Researcher: A tryptophan on a target loop stands out at this site, with several binder side chains gathered around it. The target is a YdhG-like domain-containing protein, possibly a single domain of it, and the design is an 85-residue minibinder.

Target sequence: MGKLDNRIDLYIDNAAVYAQPILHHLRMLVHEACPEIIEKIKWGCPHFDYKGPVCHMAAFKNHCAFGFWKGALLPDLHHLVGEDKQHAMGHLGKIETVEDLPGDDVLITYIQNAVILNKEGIKLPKKDTAPKIELQVPDDFIERLVQVPAAGVNFEKFTASKRKEYLEWFNEAKTEATRYKRMDNAIEWIAEGKSRNWKYER

Starting binder: GITLDDVIEAIVERVETLYAEGDLDEEPEDEEDEEDRAEMIVYMALGILEDLIDKEERKEARRIVEENLDALKSLVKGRIKELKQ

The two are predicted to dock like this:
């Protein structure tokens, strides 16, 4: 066993009795796979780091969970558990006994692969957290959306691209009269779920 | 049956427990870390809830979380911000 953090010792001791052998076993495999692993407590549960996050474990009242931070980059991870053991947290399903775990060599291999991802600086694809709004929705258009609830709901559901099409169309108007006419037409089309170019989108 | 409100209640309770125990004291390193924390808290709450409900309710709770994950993560972030004020 490598370097241990007493906070994980405490976590395991406070876990339900059924969980303690499971958590000890997982911890042992993590250290076998990566003797230089760093133990942490994050957000109330054990985490294991090597040049970045590698994996984590947790115990609940009747089951444990174990997950890989970069699981999306680990091939065939979903084959580690049967469908009837699928679970909301982690990649190993609901772990109620040590027998529920994949074989030790299999787990060690996956942990080693997760460590290699960090050693090589391989990151998860950047999640594109779309900024709330790139284009300002004009106040006078907001007022129109409020007056027609169906349009308001549909405009909210549009992709950023569909919203941009309408907003640019308004901004391209050379007069305010044309701009308002375009907004009025847009409200009618949006209420029906139509994009600005609905005629040409089949 | 299990509802979105039941899921929300479980999440709020988990956030409050983590806060009270000091498990949220450290600030996230960046936006990606904050997103990851929010997602893990949602799934921790679901894991707790799954031990309290039957098989059909677990399926529904999982569906509710999967269909509303972004909104539930926003709920977590908002609740943490409120607690730390």
């Amino acid at each position: 066993m490598g370097k241990l953090d007493n906070r994980i010792d405490l976590y395991i001791d406070n876990a339900a009795v059924y969980a303690q052998p499971i958590l000890h076993h997982l911890r042992m495999l993590v250290h076998e796979a990566c003797p230089e692993i760093i133990e942490k407590i994050k957000w109330g549960c054990p985490h294991f780091d090597y040049k970045g996050p590698v994996c984590h474990m947790a115990a609940f009242k009747n089951h444990c969970a174990f997950g890989f931070w970069k699981g999306a980059l680990l091939p065939d991870l979903h084959h580690l558990v049967g469908e009837d053991k699928q679970h909301a947290m982690g990649h190993l399903g609901k772990i109620e006994t040590v027998e529920d775990l994949p074989g030790d060599d299999v787990l060690i291999t996956y942990i080693q692969n997760a460590v290699i991802l960090n050693k090589e600086g391989i990151k998860l694809p950047k999640k594109d957290t779309a900024p709330k709004i790139e284009l300002q929705v004009p106040d006078d258009f907001i007022e129109r959306l409020v007056q027609v609830p169906a349009a308001g709901v549909n405009f909210e559901k549009f992709t950023a691209s569909k919203r941009k099409e309408y907003l640019e169309w308004f901004n391209e108007a050379k007069t305010e009269a044309t701009r308002y006419k375009r907004m009025d037409n847009a409200i009618e089309w949006i209420a029906e779920g139509k994009s600005r170019n609905w005629k040409y989108e089949r | 049956g299990i509802t979105l409100d039941d899921v929300i209640e479980a999440i709020v309770e988990r956030v409050e427990t983590l806060y009270a125990e000091g498990d949220l004291d450290e600030e996230p390193e960046d936006e990606e870390d904050e997103e990851d924390r929010a997602e893990m808290i949602v799934y921790m709450a679901l894991g707790i809830l799954e031990d309290l409900i039957d098989k059909e309710e677990r399926k529904e709770a999982r569906r509710i979380v999967e269909e509303n994950l972004d909104a539930l993560k926003s709920l977590v972030k908002g609740r943490i911000k409120e607690l730390k004020q």

What kind of evidence are we discussing?

Modeller: Every structure and every shift in binding here is a computational prediction, with nothing measured.

Researcher: Take D36E. The binder's Asp36, in helix 2, rests against the target's Trp43 and Trp69.

Modeller: That is predicted to be neutral, so the starting design remains the current lead. Glutamate keeps both tryptophans and also reaches target Pro53, but the longer acid apparently adds little.

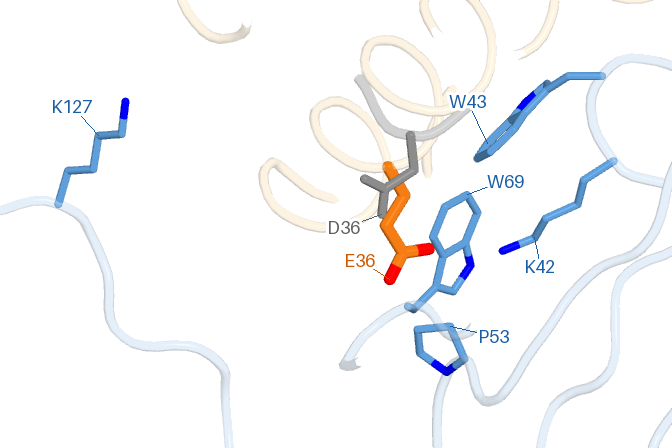
D36E is shown with the old side chain in gray, the new one in orange, and target residues including Trp43, Pro53 and Trp69 in blue. Here and below, any dashes link polar atoms that lie close in one sampled model; a bond that most other predictions lack is treated as absent in the text.

Researcher: What about D33E? Asp33, in the same helix, forms a salt bridge with target Lys42.

Modeller: The calculation favors it, and this mutant becomes the current lead. Glu33 keeps the bridge and also lies against target Trp43, though binder Met40 loses target His47. The extra methylene probably lets one side chain serve both the charge and the ring.

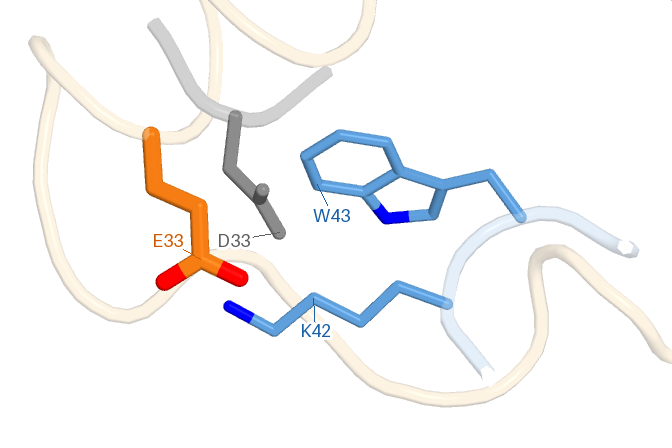
D33E appears beside target Lys42 and Trp43.

Researcher: D23G removes a binder loop side chain that touches the target's Trp43 and Gly44.

Modeller: It is predicted to be tolerated, without displacing the current lead. Gly23 only grazes Trp43, while binder Leu18 settles against that ring, perhaps compensating.

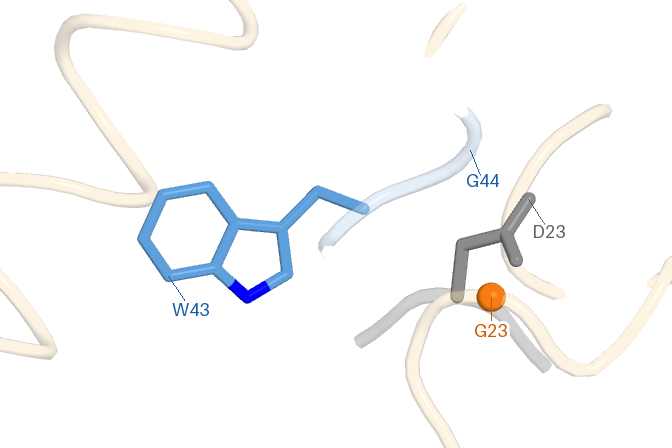
D23G is shown with target Trp43 and Gly44.

Researcher: And K55R, in helix 3, where Lys55 just brushes target Asp84?

Modeller: The score is about level, so lysine stays. Arginine finds no lasting partner. Elsewhere, binder Leu4 meets target Val153 and binder Met40 regains target His47, to no evident benefit.

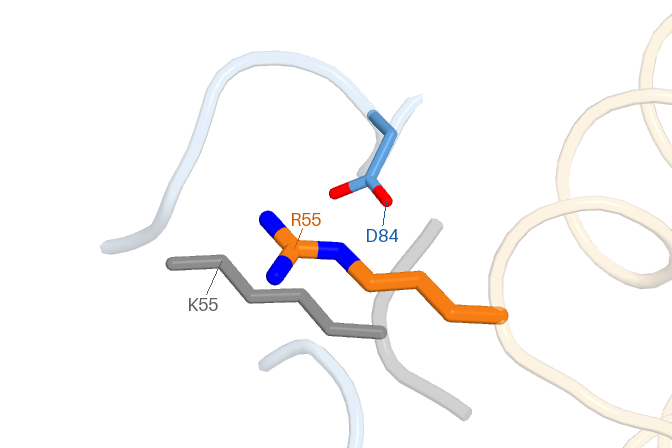
K55R is drawn with target Asp84.

Researcher: M44W enlarges a helix 2 residue that sits against target Met89.

Modeller: This is predicted to be deleterious and is dropped. The new indole touches the target's Cys45, Ala58, Phe60 and Met89, and binder Arg14 and Leu18 engage target Trp43. However, a salt bridge from binder Asp51 to target Lys94 disappears. Such a large ring may unsettle the surrounding fit despite the added contacts.

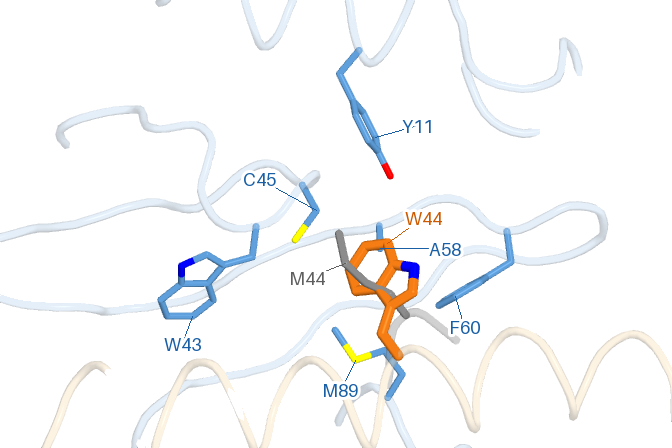
M44W is shown among target residues including Cys45, Ala58, Phe60 and Met89.

Researcher: How does D36F fare? In the current lead, Asp36 touches target Trp69.

Modeller: It is predicted to be neutral and is not kept. Phenylalanine reaches the target's Trp43, His56, Trp69 and Ala88, but binder Met40 loses Trp69, so it may simply trade one contact for another. The bridge to target Lys94 goes here too, suggesting that its loss alone does not explain M44W.

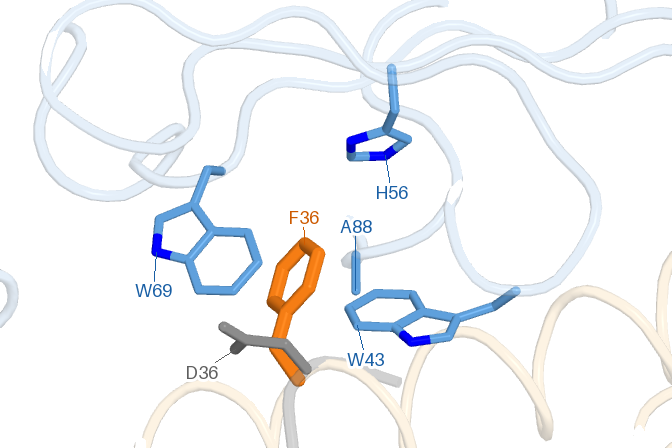
D36F appears with target Trp43, His56, Trp69 and Ala88.

Researcher: D23L puts a hydrophobic residue in place of the loop aspartate beside target Trp43 and Gly44.

Modeller: The calculation has no real preference, so aspartate remains. Leucine merely skims both residues. With glycine also tolerated, this side chain seems to contribute little.

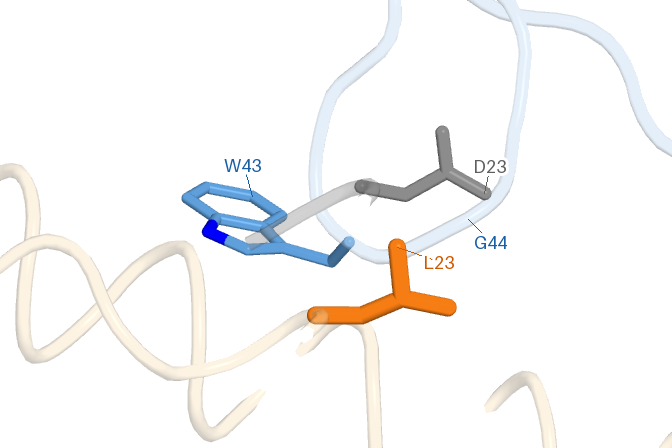
D23L is drawn beside target Trp43 and Gly44.

Researcher: Consider L18H/E32D/D51E/D70N. Asp51, in helix 2, hydrogen-bonds to the target's His63 and the backbone of its Lys61 and Asn62, and pairs with its Lys94. Leu18 grazes target Trp43 and Gly44, Asp70 grazes target Lys127, and Glu32 has no stable partner.

Modeller: The mutant is predicted to be severely damaging and is discarded. Glu51 still hydrogen-bonds to that loop and adds target Phe60, but lacks the salt bridge. His18, Asp32 and Asn70 only brush the target's Trp43, Lys126 and Asp128, respectively. A longer acid may fit the loop less comfortably, though no single change can be blamed.

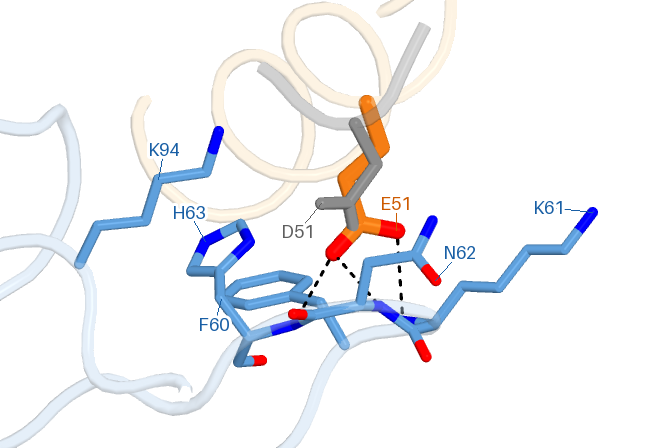
D51E is shown with target Phe60, Lys61, Asn62, His63 and Lys94.

Researcher: What of M44H/I48N/S74F/E82L? In helix 2, Met44 touches target Met89 and Ile48 touches target Phe60. In helix 3, Ser74 and Glu82 make no consistent contact.

Modeller: Together they are predicted to be advantageous, and all four enter the current lead. His44 lies against Phe60 and Met89, and Asn48 keeps Phe60. Phe74 now meets the target's Leu145 and Glu156, and Leu82 its Glu143 and Val146. Binder Leu18 also contacts target Trp43, whose backbone accepts a hydrogen bond from binder Arg14. Spreading nonpolar contact onto the target's helices may help, but the credit belongs to the set.

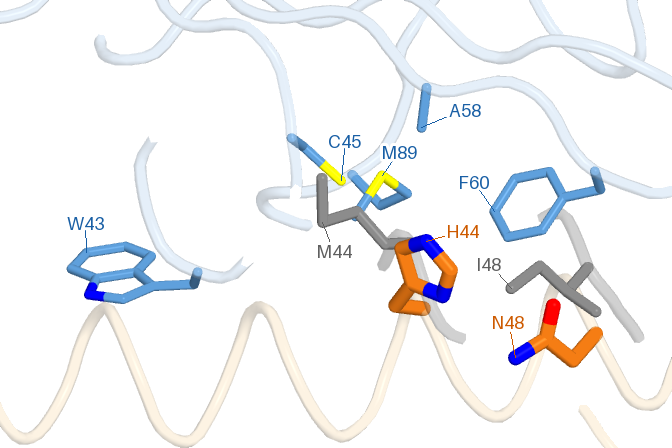
M44H/I48N appears with target residues including Phe60 and Met89.

Researcher: Now E33I/Y43I/D51S/F74Y. Glu33 holds target Lys42 and Trp43, and the binder's Tyr43 touches target Met89. Asp51 engages the target's Lys61 to His63 loop and Lys94, while Phe74 covers target Leu145 and Glu156.

Modeller: By the score it is far inferior, so the current lead stands. Ile33 loses its salt bridge and scarcely reaches Trp43. Ser51 hydrogen-bonds to Asn62 and His63 but gives up Lys61 and Lys94. Ile43 keeps Met89, and Tyr74 keeps only Glu156. Removing both acids from their lysine partners is a plausible cause, though not an isolated one.

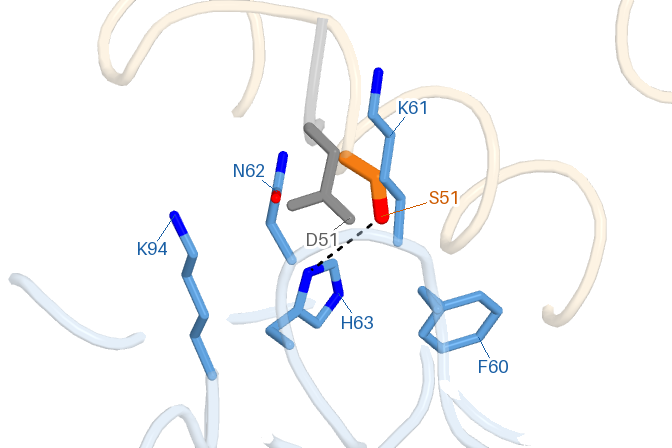
D51S is drawn with target Phe60, Lys61, Asn62, His63 and Lys94.

Researcher: L18F alters the helix 1 leucine that leans on target Trp43.

Modeller: The calculation disfavors it, and leucine stays. Phe18 still touches Trp43, but that tryptophan loses its hydrogen bond from binder Arg14 and its contact with binder Asp23. Binder Met40 also loses target Met89. The bulkier ring may displace its neighbours, and new helix 3 contacts with target Lys127 and Lys157 apparently do not compensate.

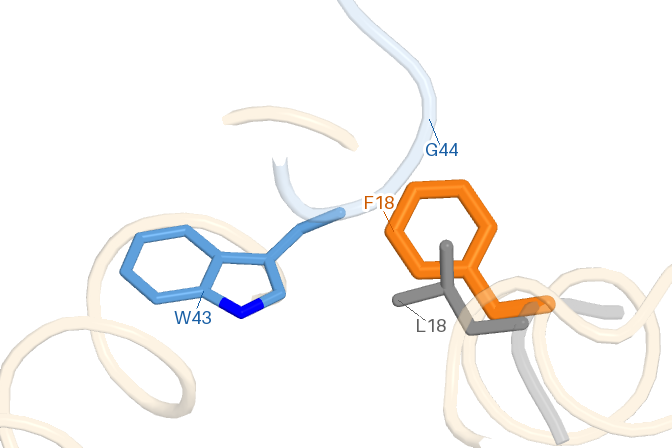
L18F is shown beside target Trp43 and Gly44.

Researcher: Arg37, in helix 2, also lies against target Trp43. What does R37K do?

Modeller: It is predicted to be tolerated but is not carried forward. Lysine keeps the contact, probably through its aliphatic stem. Binder Asp23 and Asp36 lose Trp43, and Glu33 loses its bridge to target Lys42, so that bridge may be dispensable on its own.

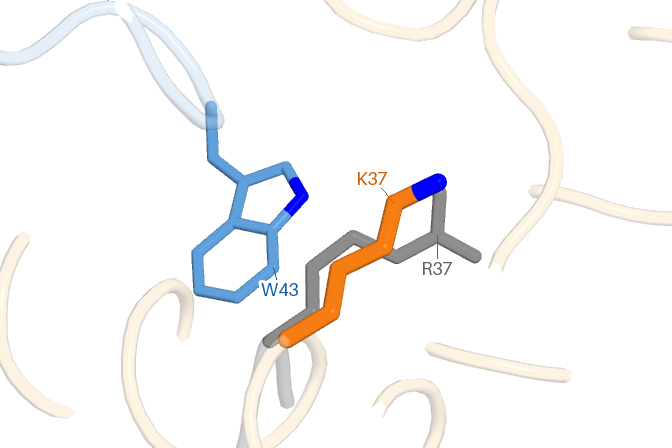
R37K appears next to target Trp43.

Researcher: And M40F? Met40, in helix 2, sits among the target's Trp43, His47, His56, Trp69 and Met89.

Modeller: This change is predicted to be beneficial and joins the current lead. Phe40 keeps all those partners and adds target Cys45, although binder Asp23 and Asp36 let go of Trp43. A flat, rigid ring probably fills this aromatic-rich pocket better than flexible methionine.

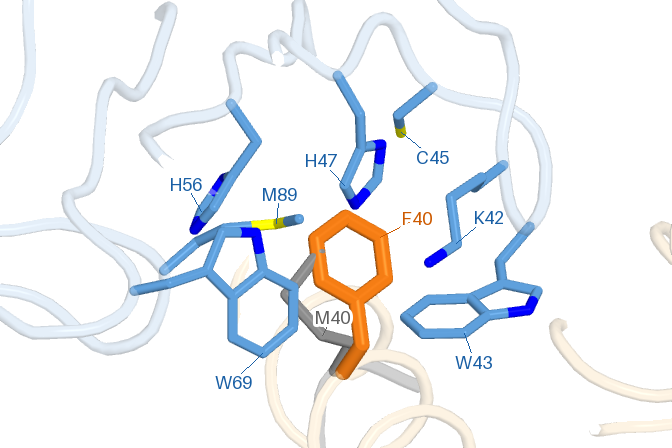
M40F is shown among target residues including Trp43, Cys45, His47, His56, Trp69 and Met89.

Researcher: E32R/F40Y/N48E/F74D alters that pocket residue, along with the unengaged Glu32, Asn48 on target Phe60, and Phe74 on target Leu145 and Glu156.

Modeller: The combination is predicted to be neutral, leaving the current lead in place. Tyr40 retains the pocket and hydrogen-bonds to target His56. Glu48 keeps Phe60, and Arg32 skims target Leu124 and Pro125. Asp74 loses Leu145 and brings its negative charge near Glu156. Gains and losses may cancel, or each may be small.

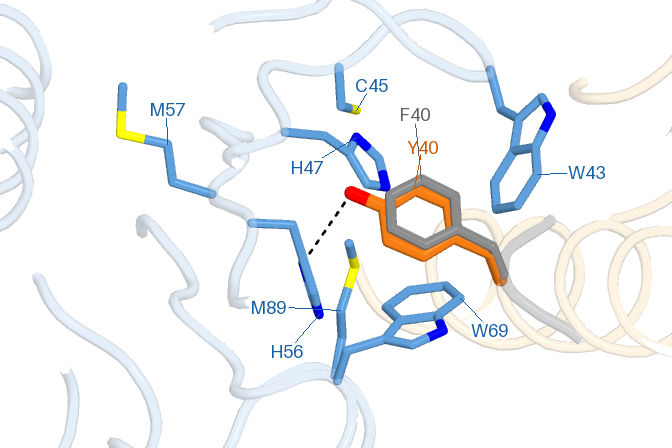
F40Y is drawn with target residues including Trp43, His47, His56 and Trp69.

Researcher: How about R37D/F40Y/L46D/N48D, all in helix 2? Arg37 touches target Trp43, Phe40 fills the pocket, Asn48 touches target Phe60, and Leu46 has no regular target partner.

Modeller: It is strongly disfavored by the calculation and set aside. The binder cannot be placed reliably on the target, so there are no contacts to interpret. Tyr40 is tolerated in the previous mutant, which casts suspicion on the aspartates. They might destabilize the helix and crowd an already acidic binder with negative charge.

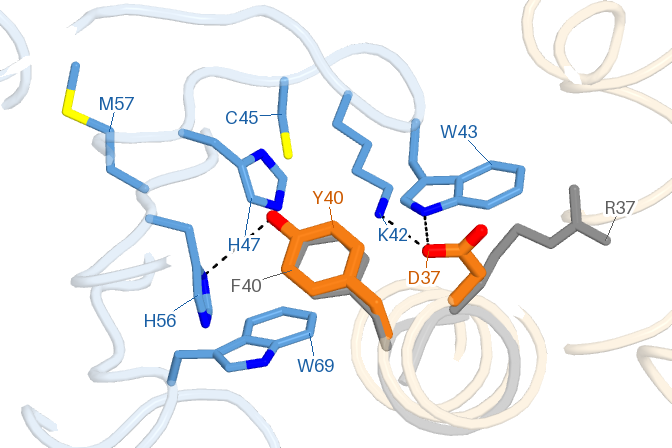
R37D/F40Y appears with target residues including Lys42, Trp43, His56 and Trp69.

Researcher: R62E reverses the charge of a helix 3 arginine resting on target His87.

Modeller: The mutant is about equal by the score, and arginine is retained. Glu62 makes no persistent target contact, which suggests the His87 contact is worth little.

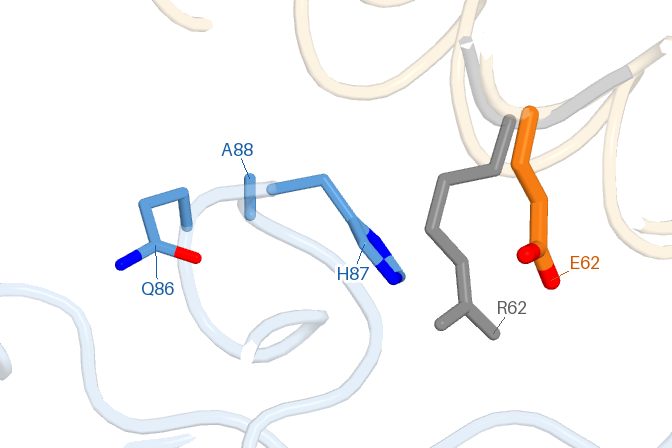
R62E is shown with target Gln86, His87 and Ala88.

Researcher: What happens with L82F, where the helix 3 leucine meets target Glu143 and Val146?

Modeller: It is predicted to be neutral, so leucine remains. Phe82 touches target Gln147 instead, binder Phe74 loses target Leu145, and binder Asp36 regains target Trp43. The larger ring seems to relocate contacts without improving the fit.

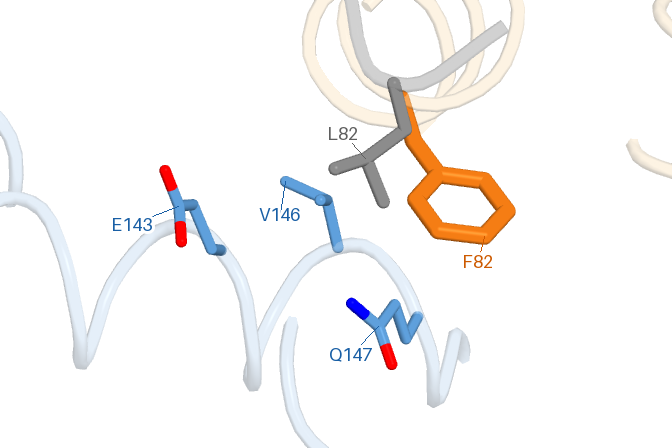
L82F is drawn beside target Glu143, Val146 and Gln147.

Researcher: Take R37M/G47V/D51M/A71K. Arg37 lies on target Trp43, and Gly47 grazes target Phe60 and His63. Asp51 has its loop hydrogen bonds and its bridge to target Lys94, and Ala71 touches target Val153 and Glu156.

Modeller: This is predicted to be tolerated, and the current lead is unchanged. The binder shifts position. Met37 keeps Trp43, Val47 meets the target's Phe60, His87 and Met89, and Met51 lies along target Phe60 to His63. Lys71 approaches the like-charged target Arg163, while binder Ile8, Asn48 and Phe74 lose target Pro149, Phe60 and Leu145, respectively. New nonpolar packing may offset the missing polar bonds.

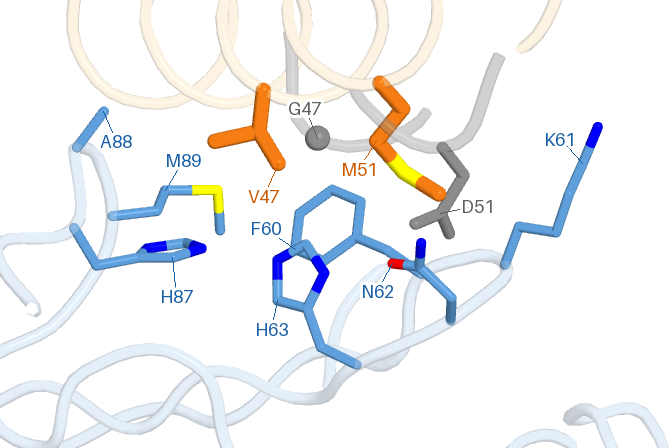
G47V/D51M is shown with target residues including Phe60, Asn62, His63, His87 and Met89.

Researcher: Which design comes out best overall?

Modeller: The one carrying D33E/M40F/M44H/I48N/S74F/E82L, which is far superior to the start by the score.

Its sequence is: GITLDDVIEAIVERVETLYAEGDLDEEPEDEEEEEDRAEFIVYHALGNLEDLIDKEERKEARRIVEENLDALKFLVKGRIKLLKQ

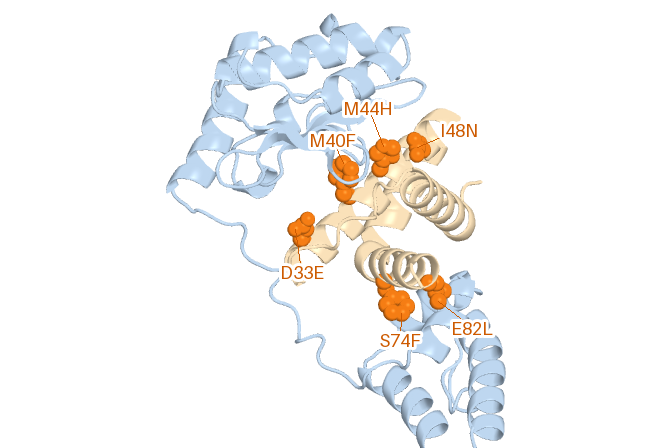
The whole final complex shows the target in pale blue and the binder in pale orange, with side chains that differ from the start as orange spheres.

Researcher: So what does this target want from a binder?

Modeller: The predictions favor an aromatic ring at binder position 40, in the pocket lined by the target's Trp43, His47, His56 and Trp69, and a glutamate at 33, long enough to reach both target Lys42 and Trp43. Each is supported by a single change. Around Trp43, they prefer leucine to phenylalanine at binder position 18 and accept side chains with long aliphatic stems at 37.

Binder His44 and Asn48 against target Phe60, with hydrophobic Phe74 and Leu82 against the target's helices, are favored only as a group. Aspartate is the safest choice at 51, bonding to the target's Lys61 to His63 loop and Lys94, although methionine is tolerated alongside other changes. Binder positions 23, 36, 55 and 62 appear permissive for the residues tried.

The predictions argue against tryptophan at 44 and, less certainly, against glutamate or serine at 51 or several new aspartates in helix 2. They favor side chains that fit without disturbing their neighbours, since extra contacts alone do not reliably improve predicted binding.